# Tuning a minibinder against ribosomal protein L18

The site on ribosomal protein L18 from Cyperoideae posed a mixed chemical problem. Its strands carried exposed nonpolar side chains, with acidic and basic residues beside them and in the surrounding loops. A binder had to cover the greasy surface without leaving nearby charges cut off from water and unpaired.

Target sequence: MDRFSRHLLRLVISCRKLSAEVSVPQTEAIVAMATSSEPEFALPQRALLARNPSKKILWNPETAARVGEILAQRLLAIGVDEVSVDHGEELARPPHWRRSVSPFFESVQRSGVRIEGAEKLRWP

Starting minibinder, 75 residues: PSFEELAAQVEEIVKPRSPNQKYVLQLLVDYYEYADEPDESYEDAGLSPEERSRRRKARAYRNLMLLKEYLLENQ

Predicted structure:
């Protein structure tokens, strides 16, 4: 019959890595992922460290945008064109993380994957 | 089974599947291997390094079990 379940997009954020996971709610199985530790990011991460060798954060807003683009491509390849997010979780993040991941969400949407309630994630 | 044994089982299951599920497997293995990395995470705030590593490994294991079940149900 009709599918009422939505795919859940969750960001796992750390200083070293930005990871996006998309799961099926009924099983909680992760069916698509994208992360800033994938090989294509090795050179940009090296450049960040060259500018500031003591830098703890190994990804930036540009990386976040690219991760969003990659995730959207993978979602579309498996036939997923809409995801939901836990808005409470996203809005509870420290402001610097919210600003840093804003380009991720913009890039997912720009690439053709709708985010349910995206207006609720409005940046100040 | 150990994480390595479970990952080997899932690898056999994903062989005939789309590349996307292989990416998921590869990234879950990466999560497990990075569990001991010194890294600051919003979700891990306040945890000792040992507790953080244990939770990260357990999460990777659980997600790998769930992926296995999903793939078997969708053969």
């Amino acid at each position: 019959m009709d599918r009422f379940s939505r795919h859940l997009l969750r960001l796992v954020i750390s200083c070293r890595k930005l990871s996006a996971e998309v799961s099926v709610p009924q099983t909680e199985a992760i069916v698509a992922m994208a992360t800033s530790s994938e090989p294509e990011f090795a050179l940009p991460q090296r450049a960040l460290l060259a500018r500031n060798p003591s830098k703890k954060i190994l990804w930036n807003p540009e990386t976040a945008a690219r991760v969003g683009e990659i995730l959207a491509q993978r979602l579309l390849a498996i036939g997923v064109d809409e995801v939901s997010v836990d808005h409470g979780e996203e809005l509870a993040r420290p402001p610097h993380w919210r600003r840093s991941v804003s380009p991720f969400f913009e890039s997912v949407q720009r690439s053709g994957v709708r985010i349910e309630g995206a207006e609720k994630l409005r940046w100040p | 089974p150990s994480f390595e044994e479970l990952a080997a089982q899932v690898e056999e299951i994903v062989k005939p599947r789309s590349p996307n599920q292989k990416y998921v497997l590869q990234l879950l293995v990466d999560y497990y291997e990075y569990a001991d990395e010194p890294d600051e995470s919003y979700e891990d705030a306040g945890l000792s390094p040992e507790e953080r590593s244990r939770r990260r490994k357990a999460r990777a294991y659980r997600n790998l079990m769930l992926l296995k079940e999903y793939l078997l149900e969708n053969q």

No experiment backs the structures or binding outcomes described here; all were computed. Each trial made one or more swaps in the binder and was compared with the best design so far.

## 1. Y34E

With Y34E, the modelled interaction got much stronger. The tyrosine, on binder helix 2, had made no lasting contact, whereas glutamate formed a salt bridge with target K17. In the adjoining binder loop, E40 gained a salt bridge with target K56, and Y42 hydrogen-bonded and packed against target R93. Pairing the lysine may have helped settle that loop. This variant became the best design so far.

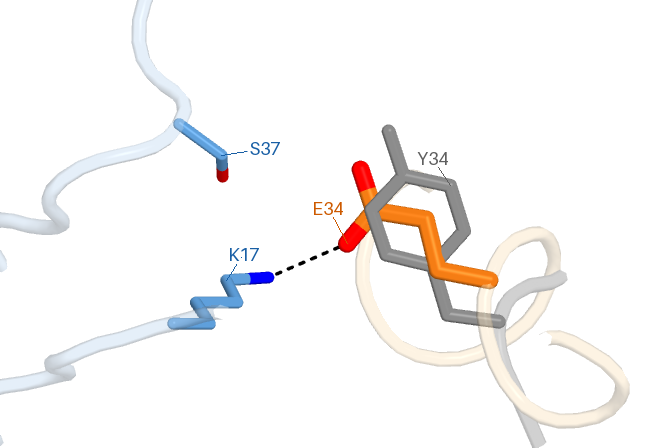
Y34E near target K17 and S37, with the old side chain gray, the new one orange and target residues blue. Each close-up shows one of several predicted models, with close polar atoms joined by dashes; some don't hold up in repeat predictions, and the text doesn't count them.

## 2. E34G

E34G ranked far lower. Glycine removed the carboxylate that had paired with target K17, and the binder could no longer be placed reliably. The lost charge and glycine's tendency to loosen a helix were both plausible causes. E34 stayed.

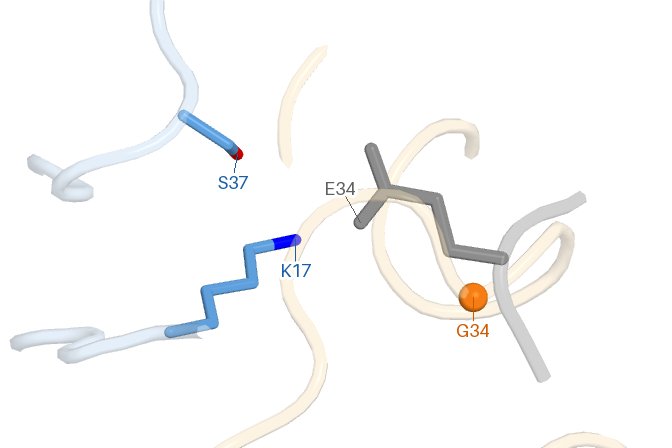
E34G laid onto the earlier design's pose, beside target K17 and S37.

## 3. N20H

N20H sharply reduced predicted binding. On helix 2, the asparagine had hydrogen-bonded to the backbone of target R74 and rested against target I78. The histidine variant gave no trustworthy pose, so a poor fit of the larger ring remained only a guess.

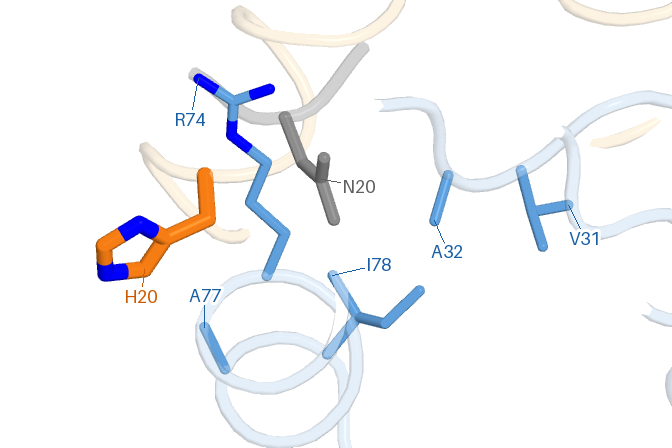
N20H with target V31, A32, R74, A77 and I78.

## 4. N20E

N20E scored below the best design so far. Glutamate lay against target R74, A77 and I78 but lacked asparagine's backbone hydrogen bond. Binder V24 gained contact with target V31, while the binder loop lost its links from E40 to target K56 and from Y42 to target R93. Taken with histidine, this suggested that position 20 suited a short polar side chain.

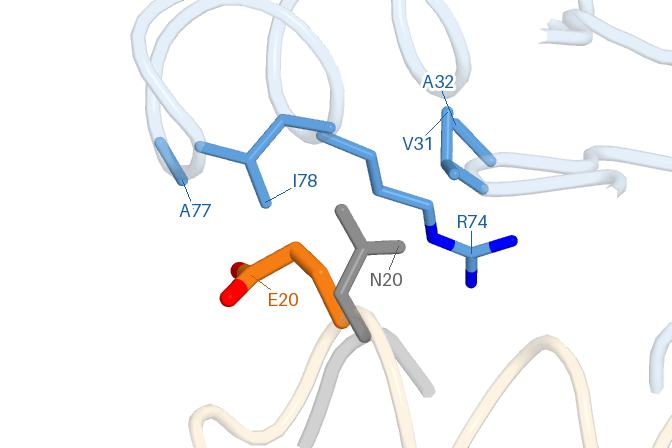
N20E with target V31, A32, R74, A77 and I78.

## 5. P38Q and Y42D

Together, P38Q and Y42D made the modelled interaction much weaker. In the binder loop, P38 had only grazed target R16, but Y42 had hydrogen-bonded to target R93 and packed against R93, P94 and W97. No dependable pose emerged for the variant. Losing the aromatic ring seemed the likelier cause, although replacing proline could also have loosened the loop, and the trial did not separate the two.

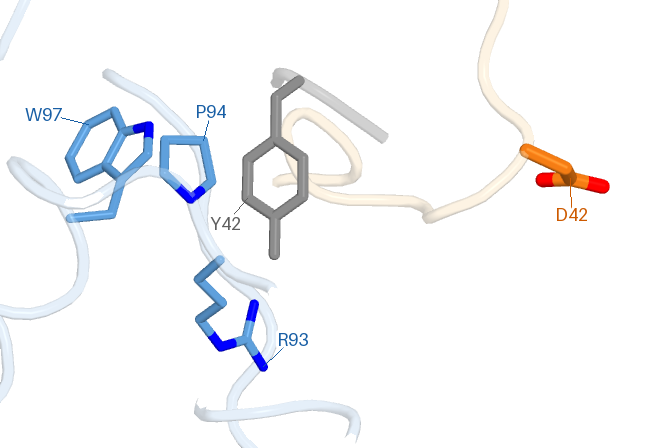
Y42D laid onto the earlier design's pose, near target R93, P94 and W97.

## 6. Y31Q

Y31Q improved predicted binding. The helix 2 tyrosine had only brushed target V12, while glutamine hydrogen-bonded to target E21. Binder N20 also gained a hydrogen bond to the backbone of target V31. A flexible amide apparently served the acidic strand residue better than a bulky ring had. Q31 was carried forward alongside E34.

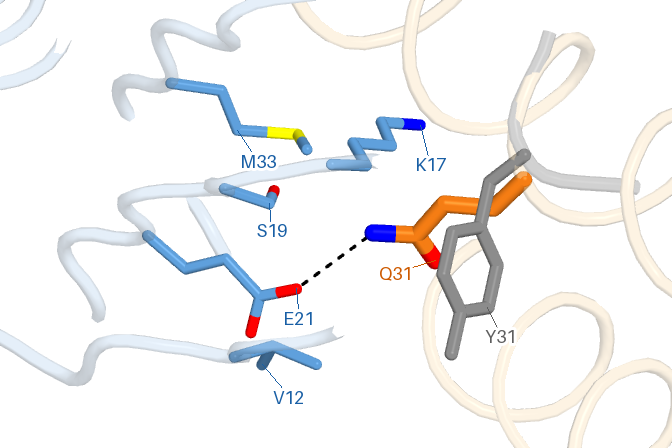
Y31Q among target V12, K17, S19, E21 and M33.

## 7. L27F and L28F

The double swap L27F and L28F scored far below the best design so far. Both helix 2 leucines had touched target M33, with binder L27 also reaching target T35 and E38. F27 kept M33 and T35, and F28 added target I30, but the binder shifted. Binder Q31 lost target E21, binder E34 lost target K17, and binder V24 left target I30. The added bulk probably moved the helix away from its polar partners.

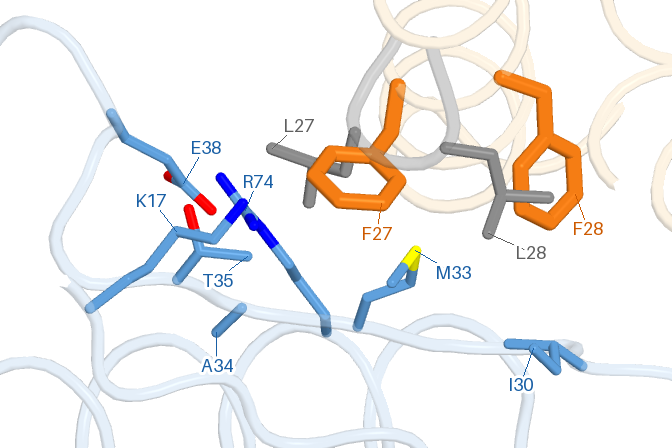
L27F and L28F with target K17, I30, M33, T35 and E38.

## 8. E34G

E34G, now made in the design carrying Q31, ranked lower. Glycine held no steady contact in place of the salt bridge to target K17, and binder E37 lost its bridge to target R16. The penalty was milder than in trial 2, but both results pointed to the value of an acid here.

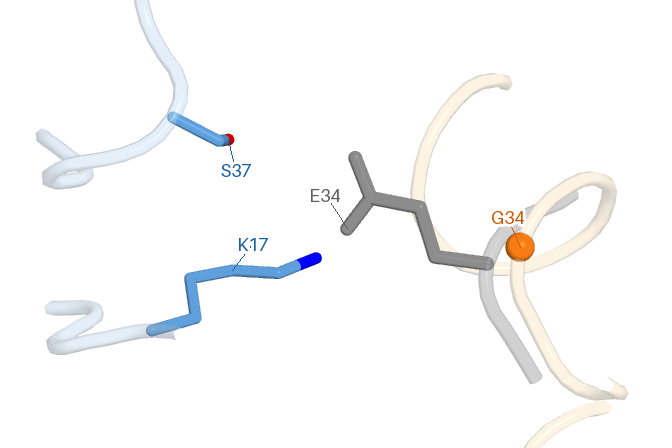
E34G beside target K17 and S37.

## 9. L27D and N63H

Predicted binding was reduced by L27D with N63H. Aspartate still touched target M33, but gave up leucine's packing against target T35 and E38 and placed a negative charge near that glutamate. On helix 3, histidine met target I30 as asparagine had. Repulsion and lost packing at position 27 offered the simplest explanation, though neither swap was tested alone.

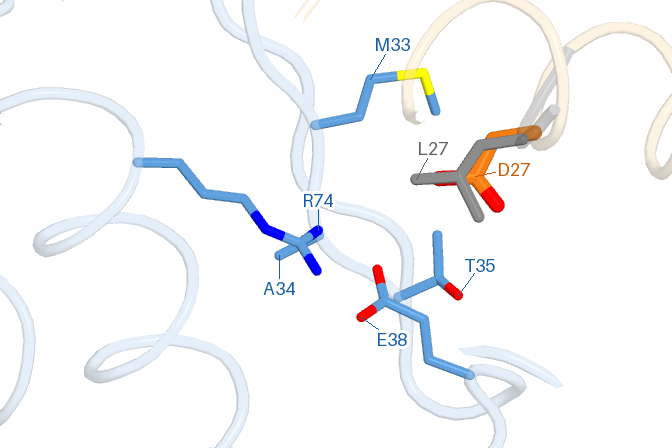
L27D with target M33, A34, T35, E38 and R74.

## 10. D39H

The modelled interaction got much weaker with D39H. This loop aspartate had hydrogen-bonded to target S14 and to the backbone of target C15 and R16. Histidine kept only the packing against R16. Binder E40 also lost its backbone hydrogen bond to target C15 and its salt bridge to target K56, and binder S41 left target S14. The small carboxylate appeared to anchor this whole stretch.

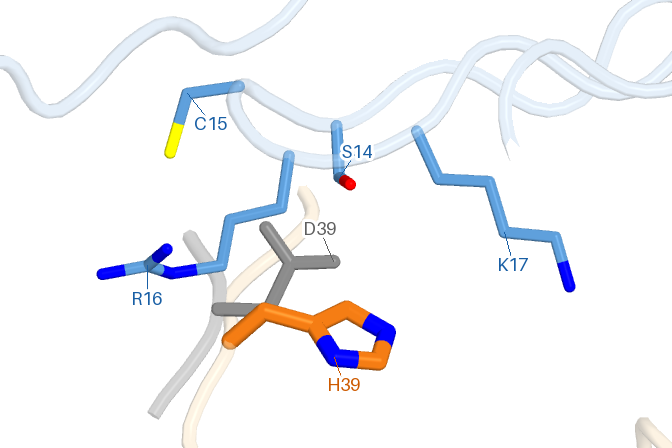
D39H beside target S14, C15, R16 and K17.

## 11. D39E

D39E ranked lower. Glutamate preserved the charge, the hydrogen bond to target S14 and the packing against target R16, but missed aspartate's bonds to the target backbone. Binder E40 again lost target C15, and binder S41 lost target S14. One extra methylene seemed enough to misplace the carboxylate, so D39 stayed.

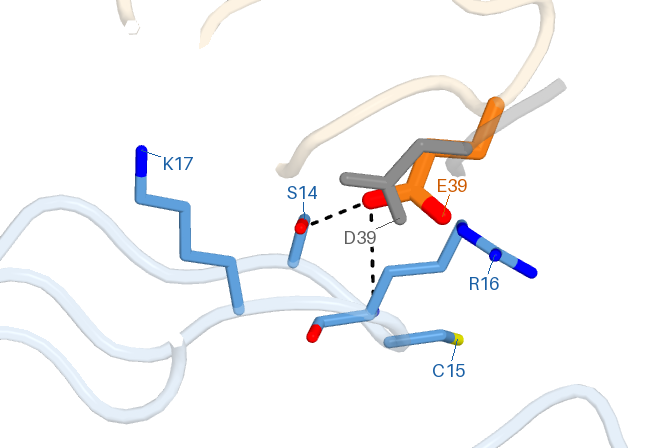
D39E beside target S14, C15, R16 and K17.

## 12. V24I and L67F

V24I with L67F scored above the best design so far. On helix 2, valine had touched target I30 through M33, whereas isoleucine touched only V31. Position 67, on helix 3, skimmed target I30 both before and after. Binder Y23 gained packing against target E38 and binder E40 against target K56, while binder N20 eased off target I78. These contacts did not clearly explain the gain, and neither swap could be credited alone. Both were carried forward.

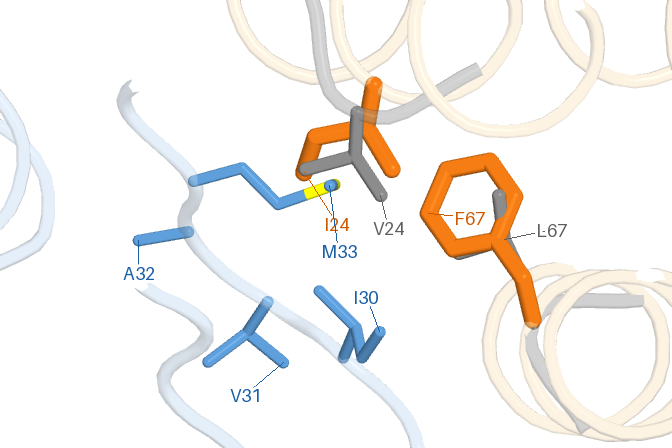
V24I and L67F with target I30, V31, A32 and M33.

## 13. Y23Q and L28F

Combining Y23Q and L28F reduced predicted binding. On helix 2, glutamine traded tyrosine's packing against target E38 and R74 for a hydrogen bond to R74. F28 kept target M33 and added I30. Farther away, binder E40 lost packing against target K56, and binder E43 lost a salt bridge to target R93. Either swap could have been responsible, although L28F had now appeared in two lower-ranked pairs.

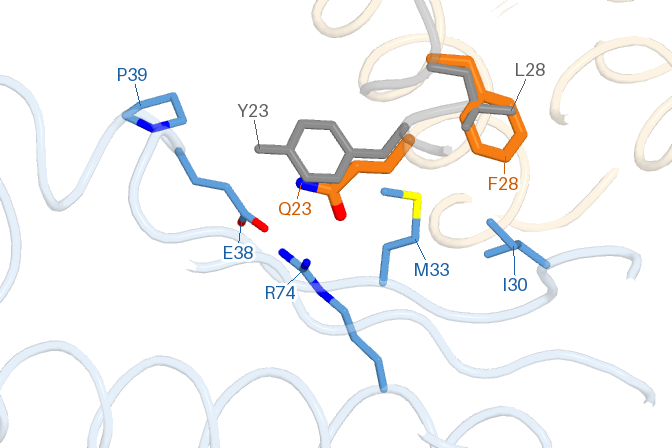
Y23Q and L28F with target I30, M33, E38, P39 and R74.

## 14. L66K

L66K left predicted binding essentially unchanged. The helix 3 leucine had lain against target E28 and A29, and lysine kept only E28, forming no salt bridge with it. Lysine's long carbon chain may have stood in for leucine. The swap was not kept.

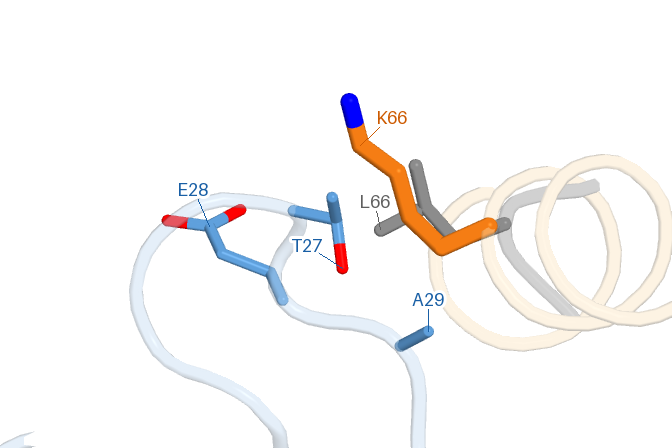
L66K near target T27, E28 and A29.

## 15. E43D

E43D ranked about level with the best design so far. The loop glutamate had paired with target R93 while sitting near the like charge of target E89. The shorter aspartate engaged neither, so a lost attraction and a relieved repulsion may have cancelled. E43 stayed.

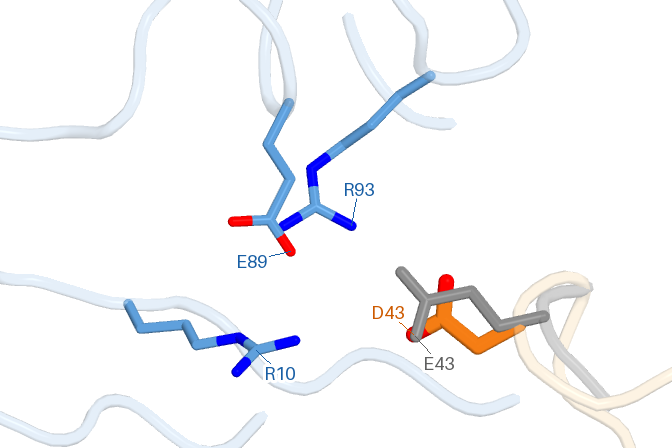
E43D with target R10, E89 and R93.

## 16. P38I

The modelled interaction held steady with P38I. Proline and isoleucine both made only glancing contact with target R16, which suggested that this loop side chain contributed little. Proline was retained.

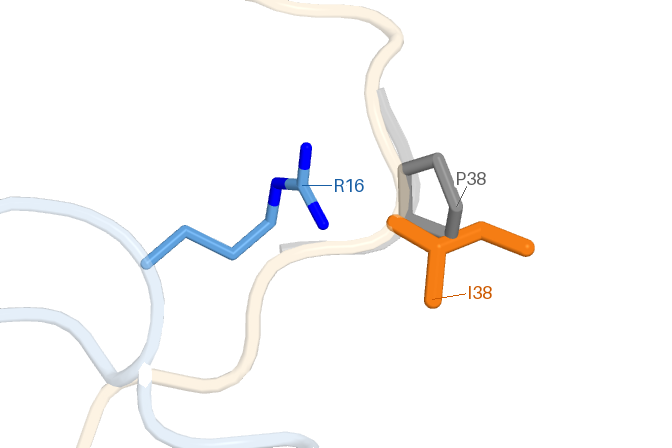
P38I beside target R16.

## 17. N20D

N20D scored about the same as the best design so far. By now the asparagine only brushed target V31, R74 and I78. Aspartate made no persistent contact, and binder Y70 picked up target V24. This fitted a preference for short residues at position 20, although the larger ones had been tried in an earlier design where N20 was more engaged. The swap was not adopted.

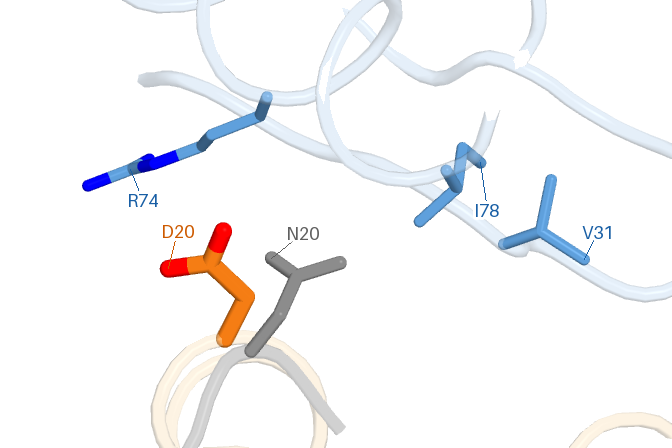
N20D near target V31, R74 and I78.

## 18. Y23W

With Y23W, predicted binding was about unchanged. Tyrosine had packed against target E38 and R74. Tryptophan left R74, lay against target E38 and P39, and hydrogen-bonded to E38. The two aromatic rings seemed to offer comparable contacts, and Y23 stayed.

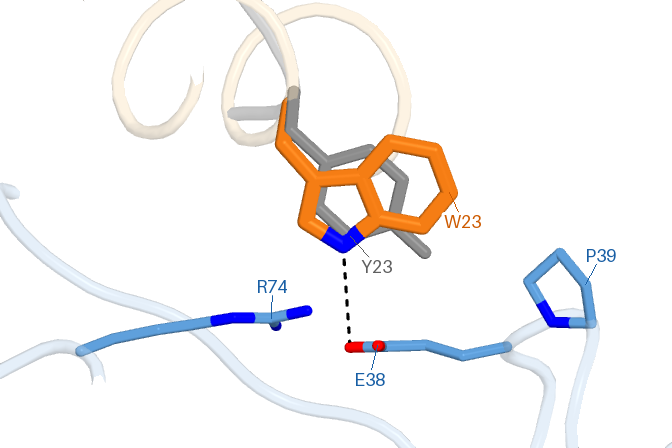
Y23W with target E38, P39 and R74.

## 19. E34D and L66Q

E34D with L66Q made no appreciable difference to the ranking. Aspartate preserved the salt bridge to target K17. Glutamine kept leucine's contacts with target E28 and A29 and added a hydrogen bond to the backbone of target T27, while binder L27 lost target T35. Both swaps appeared tolerated, though opposing effects could not be excluded. Neither was kept.

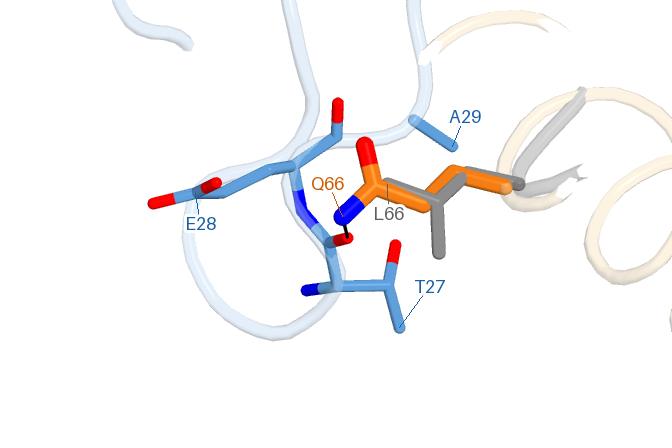
L66Q near target T27, E28 and A29.

## The best design and what the predictions favor

The best design overall came from trial 12 and carried V24I, Y31Q, Y34E and L67F. It ranked far higher than the start, and its interface was predicted with confidence.

Final sequence: PSFEELAAQVEEIVKPRSPNQKYILQLLVDQYEEADEPDESYEDAGLSPEERSRRRKARAYRNLMLFKEYLLENQ

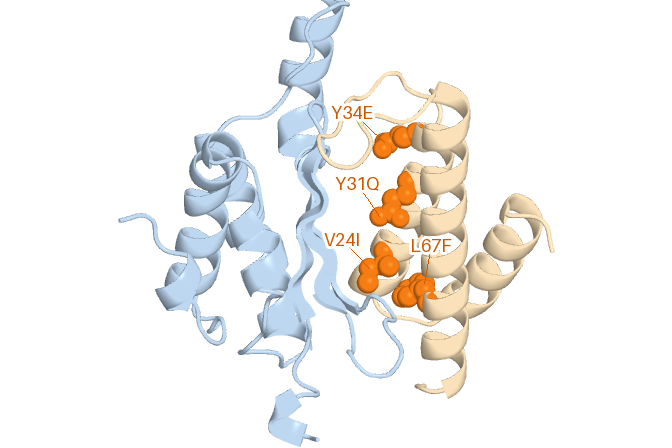
The final complex, with the target pale blue, the binder pale orange and the side chains that differ from the start as orange spheres.

On helix 2, the predictions favor moderately sized aliphatic residues at 24, 27 and 28, covering target V31, M33 and T35, with an aromatic at 23. The same helix is best served by a hydrogen-bonding amide at 31 for target E21 and an acid at 34 for target K17.

In the binder loop, they favor aspartate specifically at 39, where it fits target S14 and the adjacent backbone. Binder E37 and E40 pair with target R16 and K56, and binder Y42 rests on target P94. On helix 3, R59 pairs with target E21, while N63, L66 and Y70 cover target E28 through V31. Binder positions 38, 43 and 66 showed room for variation.

The predictions disfavor glycine at 34 and larger residues at 20 or 39. On the less certain evidence of paired swaps, they also argue against phenylalanines at 27 and 28, an acid at 27 beside target E38, and loss of the rings at 23 or 42.